# Side-chain edits at the interface of a nanobody and an HPt domain

The target is an HPt domain-containing protein from Pseudoalteromonadaceae.

Target sequence: MIDNTVFSQLEQDVGPELAKKLLQVYVTESKKVIDNLIDPTKQQEIEINAHSLKSSSLSYGALELGKLCGQIEVKANERQFDSQLSNLISQAEHQSITTFKHAERLINGS

Starting nanobody, numbered sequentially along the chain: QWQLVESGGGLVQAGGSLRLSCTASGFPVSTTAVGWYRQTAGNEREWVAWIFGFGGILYADSVKGRFTISRDNAKNTVYLQMNSLKPEDTAVYYCAALTGNRYKPGIDLYWGQGTPVTVSS

Folding the sequences together gives this model.
Amino acid sequence: MIDNTVFSQLEQDVGPELAKKLLQVYVTESKKVIDNLIDPTKQQEIEINAHSLKSSSLSYGALELGKLCGQIEVKANERQFDSQLSNLISQAEHQSITTFKHAERLINGS
Amino acid sequence: QWQLVESGGGLVQAGGSLRLSCTASGFPVSTTAVGWYRQTAGNEREWVAWIFGFGGILYADSVKGRFTISRDNAKNTVYLQMNSLKPEDTAVYYCAALTGNRYKPGIDLYWGQGTPVTVSS
């Protein structure tokens, strides 16, 4: 879910039209990062992708997704490629579906 | 302390090109959303282009296909390559940044001082 306080501050800073466009870029790019995180052939990229998605998610108010990405980043940094990491990645994918649906409602003019 | 310094503005004939530079201090452009706005006399600033640390790029419709935003991480600099310039592109061009704080959610907006561009017919 997108935090209303964070998104409202963005709308104040750049105006509601640009805020929706910035949020759309976040959704579009973050879907690609989620696809990379769940791809079993890209295990070596997990830390970089998790770091990137954590940072952008916190910036746009996707706080739960950002928290999950932080946990994924830590396990990947420690080279702990175990079932707990796979579970965190699955949780991040599922959380992203809810978060991106909420973001799309904000973009489309709610 | 965050700063943005624009350069590269000037006078150019219609159909010509200019490259604007925005050099950042206090934060890395590699992880920051940095963009360009422009302002004509008597009007509000309008956004032109954005490049995101995450990798996305956004252009205003009026400049799509003519302007290209890019960055050089080693120089901590974002560029706006402006081709096929028209008199309507005459404005003061401002660099802007949206930068996050790793210790709290949200984004802060920062502005440069501007660089004037004049396109003569």

All structures and effects on binding described here are computed predictions, not measurements.

## CDR3 contacts and position 52 of CDR2

The starting nanobody serves as the baseline. The first design changes arginine 102 to lysine in CDR3, where the arginine lies near the like-charged target Lys54. Predicted binding holds steady, and the edit is not kept. Lys102 makes no lasting contact with the target, while binder Phe54 picks up target Tyr26. Swapping one positive side chain for another probably changes little here.

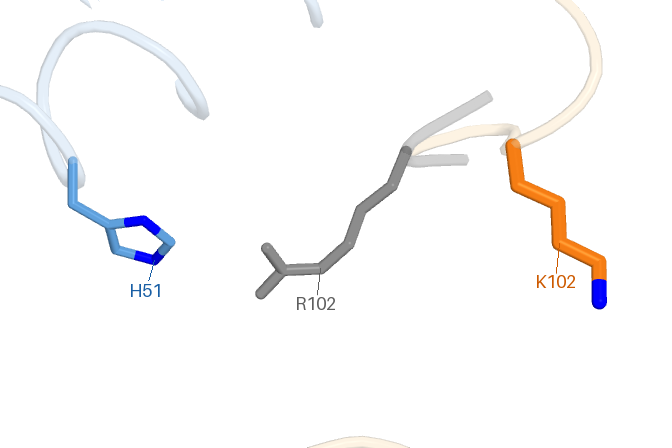
Arginine 102 to lysine near target His51, with the old side chain in gray, the new one in orange and target residues in blue. Only one of the repeated predictions is pictured each time, with dashes for its possible hydrogen bonds; a bond that most other predictions lack is treated as absent in the text.

The next design combines phenylalanine 52 to threonine in CDR2 with proline 105 to serine and glycine 106 to tryptophan in CDR3. In the baseline, Phe52 rests on target Leu22 and Val25, Pro105 meets target Leu63, and Gly106 shares a backbone hydrogen bond with target Leu58. Modelled binding moves neither up nor down, so the baseline stays. Thr52 retains only Val25 and Ser105 has no stable partner, but Trp106 and binder Ile107 reach target Val6, which may offset the losses.

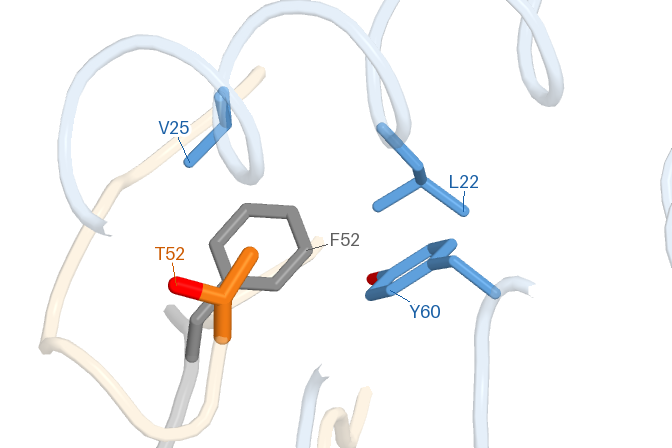
Phenylalanine 52 to threonine, with target Leu22, Val25 and Tyr60.

Changing arginine 102 to glycine removes the positive side chain near target Lys54 altogether. The predicted interface is about as stable as before, and the edit is set aside. Gly102 only grazes target Lys54 and Leu58, while binder Phe54 gains target Tyr26 and binder Ile107 gains target Leu10. The nearby like charge apparently costs little.

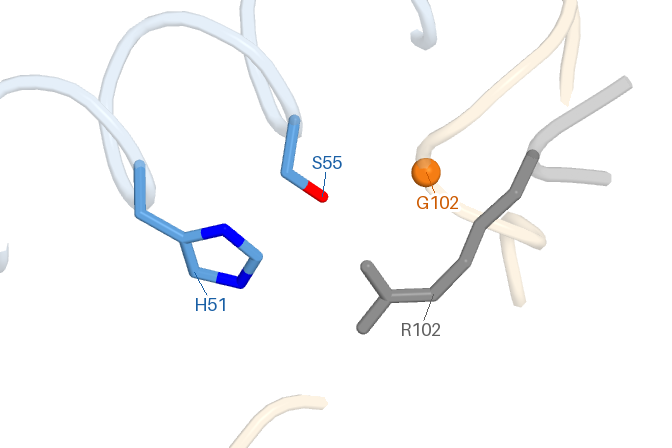
Arginine 102 to glycine, with target His51 and Ser55.

Further along CDR3, leucine 109 to serine shortens a side chain that lies against target Asp13. Binding is essentially unchanged in the model, and leucine stays. Ser109 hardly reaches Asp13, and binder Ile107 adds target Leu10. Packing a leucine against an acidic residue seems to contribute little in this background.

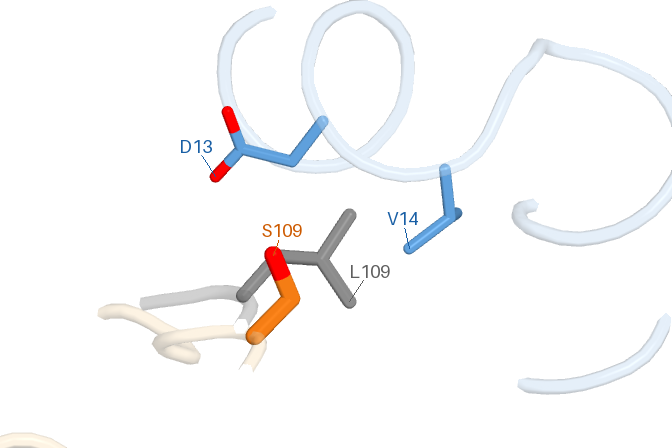
Leucine 109 to serine, with target Asp13 and Val14.

Glycine 106 to methionine adds a side chain where the binder's backbone hydrogen bonds to that of target Leu58. Relative to the baseline, predicted binding moves downward, and the edit is dropped. The model cannot place this design reliably, so its contacts are unknown. Glycine may suit the close backbone approach, although the earlier design containing Trp106 shows that bulk is not always penalized.

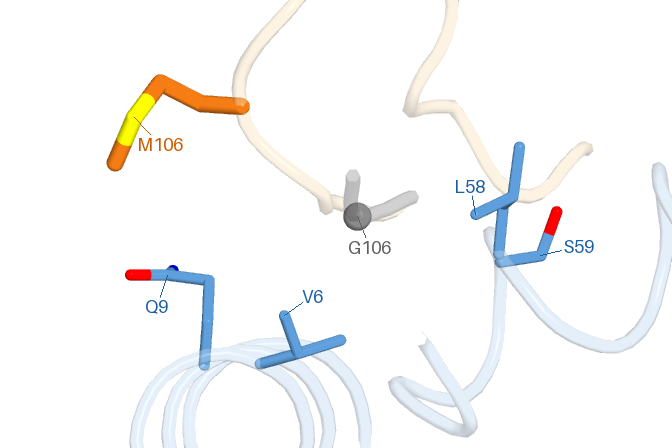
Glycine 106 to methionine, laid onto the baseline's pose, with target Val6, Gln9, Leu58 and Ser59.

## The CDR2 turn, alone and with CDR3

Phenylalanine 54 to valine removes a CDR2 ring that contacts target Glu29, Val33, Ser52, Leu53 and Ser56. The modelled interface is plausibly as stable as before, and the baseline stands. Val54 touches only Glu29, which suggests that the ring's broad footprint overstates its contribution.

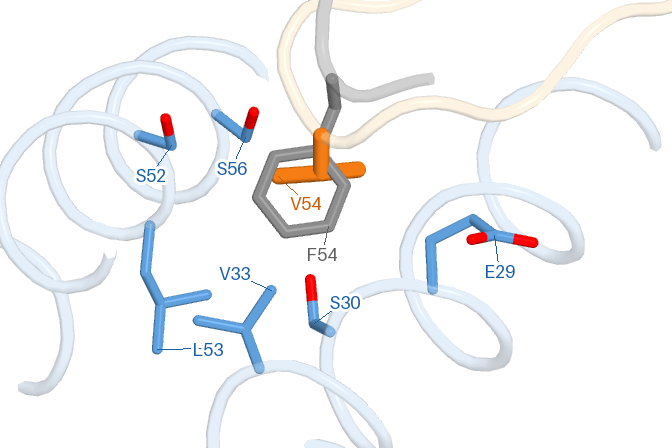
Phenylalanine 54 to valine, with target Glu29, Ser30, Val33, Ser52, Leu53 and Ser56.

Beside it, glycine 55 to lysine puts a charge at a binder position with no consistent target contact. Computed binding stays level, and the edit is not retained. Lys55 also finds no partner, though binder Phe54 gains target Tyr26. The lysine probably remains in solvent.

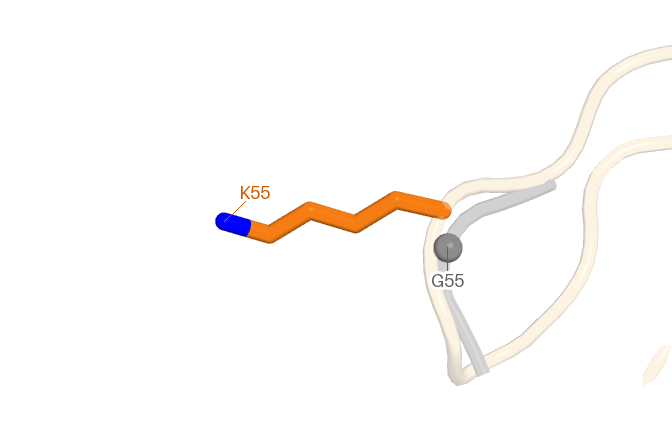
Glycine 55 to lysine, with no target residue close enough to be drawn.

Another design joins phenylalanine 52 to tyrosine, proline 105 to tryptophan and glycine 106 to histidine. On the target, Phe52 contacts Leu22 and Val25, Pro105 contacts Leu63, and Gly106 bonds to the Leu58 backbone. The model puts binding below the baseline, and the edits are discarded. No dependable pose emerges. Enlarging all three residues may crowd the interface, but no single edit can be blamed.

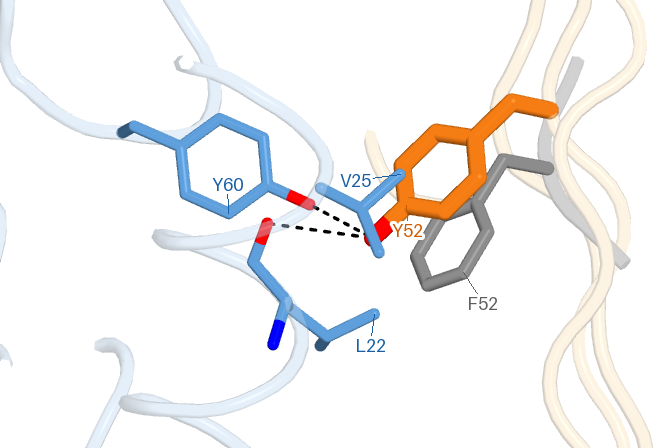
Phenylalanine 52 to tyrosine, with target Leu22, Val25 and Tyr60.

Phenylalanine 54 to serine is next combined with glycine 106 to arginine and isoleucine 107 to leucine. The original residues engage, respectively, the target patch around Glu29, the target Leu58 backbone, and target Ser59 and Tyr60. The interface is predicted to be less stable, so the baseline is unchanged. The binder's placement is uncertain, leaving no contacts to explain the decline or separate the edits.

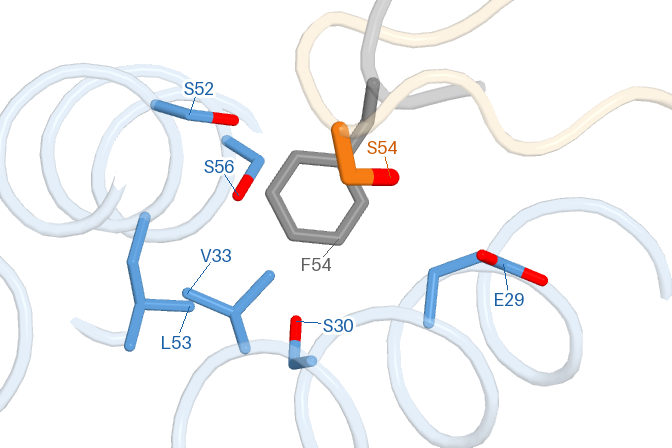
Phenylalanine 54 to serine, with target Glu29, Ser30, Val33, Ser52, Leu53 and Ser56.

## The target's Ser59–Tyr60 patch and the interface flanks

Isoleucine 107 to leucine is now made alone, at the CDR3 position that sits against target Ser59 and Tyr60. Predicted binding rises sharply, and this design becomes the baseline. Leu107 touches the same residues, so the contacts alone do not explain the gain. Moving the side-chain branch one carbon away from the backbone may improve the fit or ease the loop's conformation.

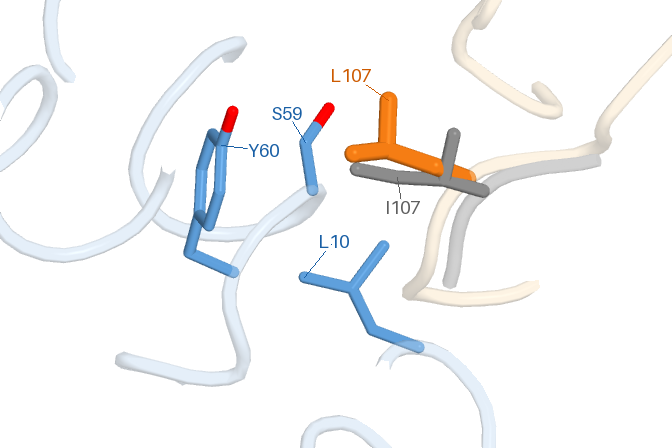
Isoleucine 107 to leucine, with target Leu10, Ser59 and Tyr60.

In the binder's CDR2, leucine 58 to phenylalanine enlarges a residue that leans on target Val25. Modelled binding moves far below the new baseline, and leucine is retained. Phe58 reaches target Lys21 as well as Val25, so lost contact is not the explanation. The rigid ring may fit poorly against this helix.

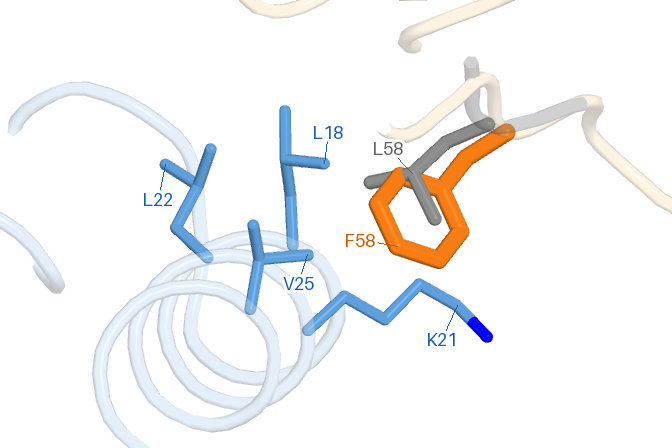
Binder leucine 58 to phenylalanine, with target Leu18, Lys21, Leu22 and Val25.

Leucine 109 to lysine brings a positive charge to the CDR3 position resting on target Asp13. The computed interface is less stable, and the edit is rejected. Lys109 hydrogen bonds to the Asp13 backbone, with no salt bridge seen, and binder Phe54 gains target Tyr26. Because serine was tolerated in an earlier background, the cost may lie in desolvating or ordering the lysine more than in losing leucine.

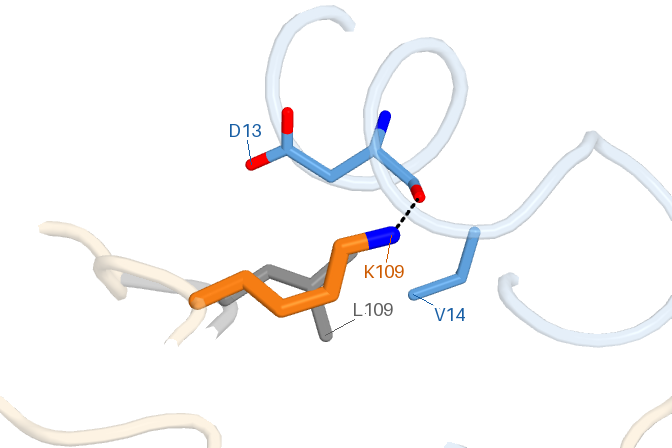
Leucine 109 to lysine, with target Asp13 and Val14.

Leucine 107 to methionine offers target Ser59 and Tyr60 an unbranched hydrophobic partner in place of a branched one. Binding holds steady in the model, and Leu107 stays. Met107 preserves both contacts, and both it and binder Leu98 gain target Leu10. Like leucine, methionine lacks a branch next to the backbone, which may explain their similar standing.

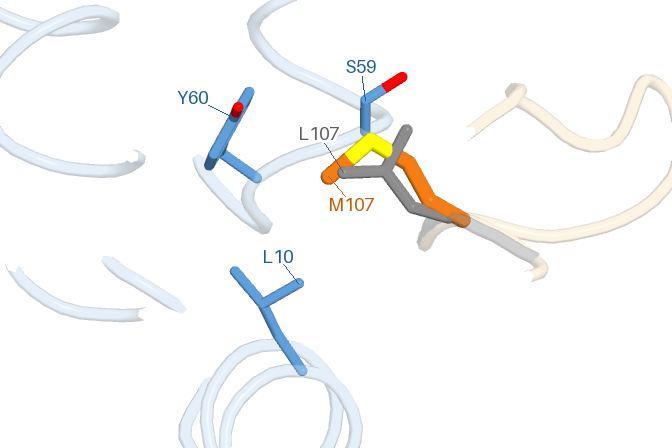
Leucine 107 to methionine, with target Leu10, Ser59 and Tyr60.

Glycine 100 to proline constrains a CDR3 position that only brushes target Ser59. Predicted binding moves upward, and the edit joins the baseline. Pro100 lightly touches target Ser55 and Ser59, while binder Phe54 gains target Tyr26 and Tyr60 and binder Leu98 gains target Leu10. With so little direct contact, proline probably helps by holding the loop in a suitable shape.

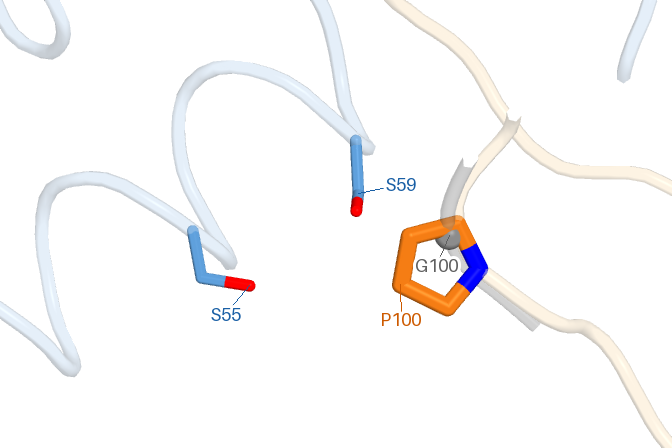
Glycine 100 to proline, with target Ser55 and Ser59.

Leucine 107 to serine puts a small polar group where leucine covers target Ser59 and Tyr60. The interface is expected to be less stable, and leucine is kept. Ser107 makes only glancing contact with target Asp13 and Ser59. Binder Phe54 loses target Tyr60 and binder Leu98 loses target Val14, although binder Trp50 gains target Leu22. Hydrophobic bulk at position 107 appears to support the surrounding packing.

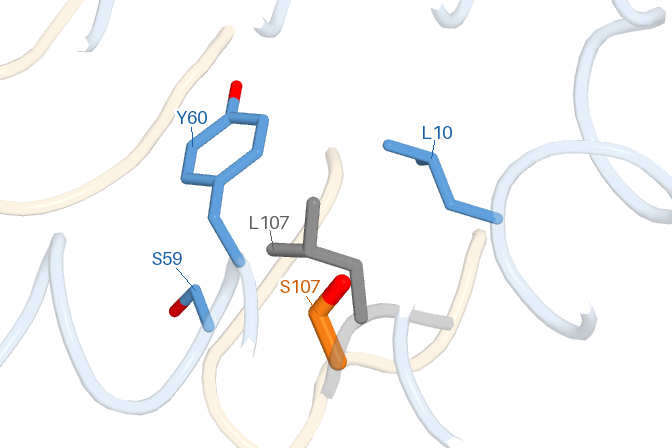
Leucine 107 to serine, with target Leu10, Ser59 and Tyr60.

## Packing across both loops

A further design combines phenylalanine 54 to histidine, glycine 106 to tyrosine and leucine 107 to threonine. In this baseline, Phe54 contacts target Val25, Tyr26, Glu29, Ser56 and Tyr60, Gly106 bonds to the target Leu58 backbone, and Leu107 covers target Ser59 and Tyr60. Computed binding drops steeply, and none of the edits is kept. The model settles on no trustworthy arrangement. A cost from small, polar Thr107 would agree with the serine result, but its share is not isolated.

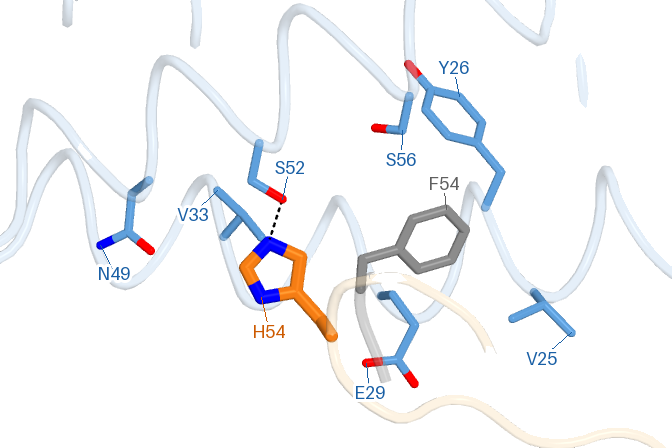
Phenylalanine 54 to histidine, with target residues including Val25, Tyr26, Glu29 and Ser56.

Phenylalanine 52 to leucine and glycine 56 to threonine in CDR2 are made together with threonine 99 to isoleucine in CDR3. Phe52 lies on target Leu22 and Val25, Gly56 skims target Val25 and Glu29, and Thr99 has no persistent contact. Modelled binding moves above the baseline, and all three edits are carried forward.

Leu52 keeps both partners, Thr56 settles against Val25, and Ile99 still makes no stable contact. In the binder's framework, Tyr37 gains a hydrogen bond to the target Val14 backbone and Trp47 gains one to target Glu17. Binder Phe54 meanwhile loses target Val25, Tyr26 and Tyr60. The edits may seat the nanobody slightly differently, though the credit belongs to the set.

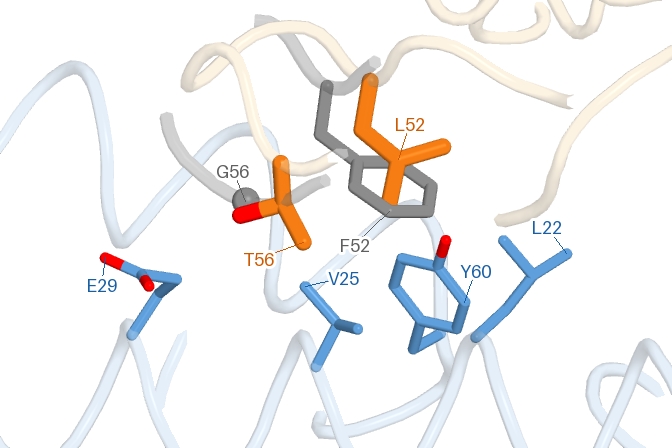
Phenylalanine 52 to leucine and glycine 56 to threonine, with target Leu22, Val25, Glu29 and Tyr60.

Leucine 98 to tyrosine introduces a ring where CDR3 meets target Leu10 and Val14. The predicted interface is much less stable, and the baseline is retained. Tyr98 keeps both contacts and adds packing and a hydrogen bond with target Asp13, but the framework hydrogen bonds from Tyr37 and Trp47 disappear. The larger residue may push the framework out of position, outweighing its local gains.

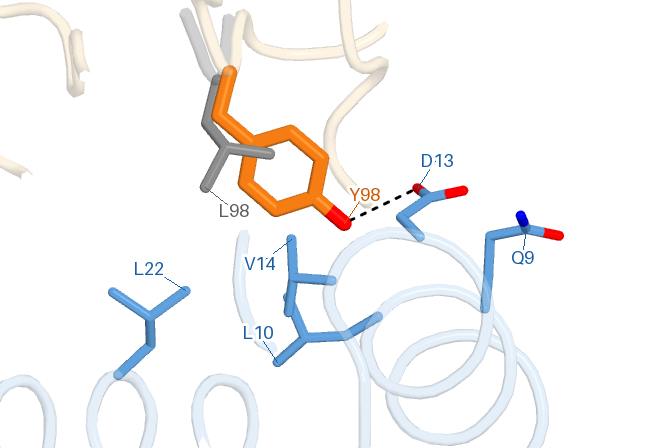
Leucine 98 to tyrosine, with target Gln9, Leu10, Asp13, Val14 and Leu22.

## The interface as a whole

The best design carries phenylalanine 52 to leucine, glycine 56 to threonine, threonine 99 to isoleucine, glycine 100 to proline and isoleucine 107 to leucine. Its interface is modelled with confidence, and its predicted binding is far better than that of the starting nanobody.

Final sequence: QWQLVESGGGLVQAGGSLRLSCTASGFPVSTTAVGWYRQTAGNEREWVAWILGFGTILYADSVKGRFTISRDNAKNTVYLQMNSLKPEDTAVYYCAALIPNRYKPGLDLYWGQGTPVTVSS

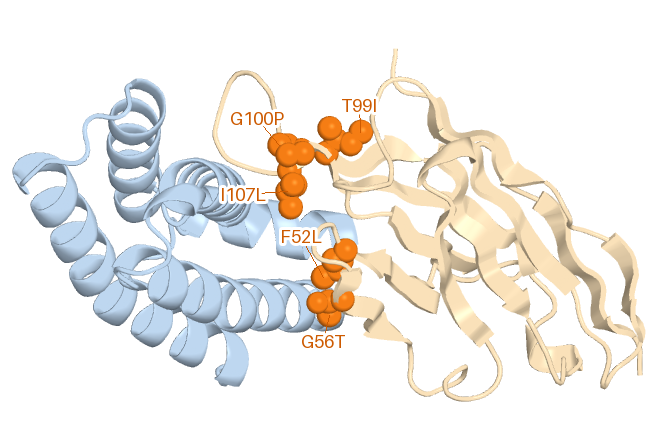
The final complex, with the target in pale blue, the binder in pale orange and side chains that differ from the start as orange spheres.

The predictions favor a binder that meets this target's helices with closely fitted, medium-sized hydrophobic side chains. In CDR3, that means leucine or methionine at 107 against target Ser59 and Tyr60, leucine at 98 against target Leu10 and Val14, and proline at 100. Glycine is the safest choice at 106, where the backbone bonds to target Leu58. In CDR2, Leu52 and Thr56 cover the target's Leu22 and Val25 surface and are favored as a set with Ile99 in CDR3. Binder Trp47 and Trp50 cover target Leu18, and the framework hydrogen bonds to target Val14 and Glu17 appear worth preserving, although the binder residues involved are never edited.

Binder positions 55 and 102 tolerate the edits tried, and position 54 accepts valine. The predictions disfavor phenylalanine at binder position 58, tyrosine at 98, methionine at 106, serine at 107 and lysine at 109. On this surface they appear to reward the shape of a side chain more than the extra contacts it can reach.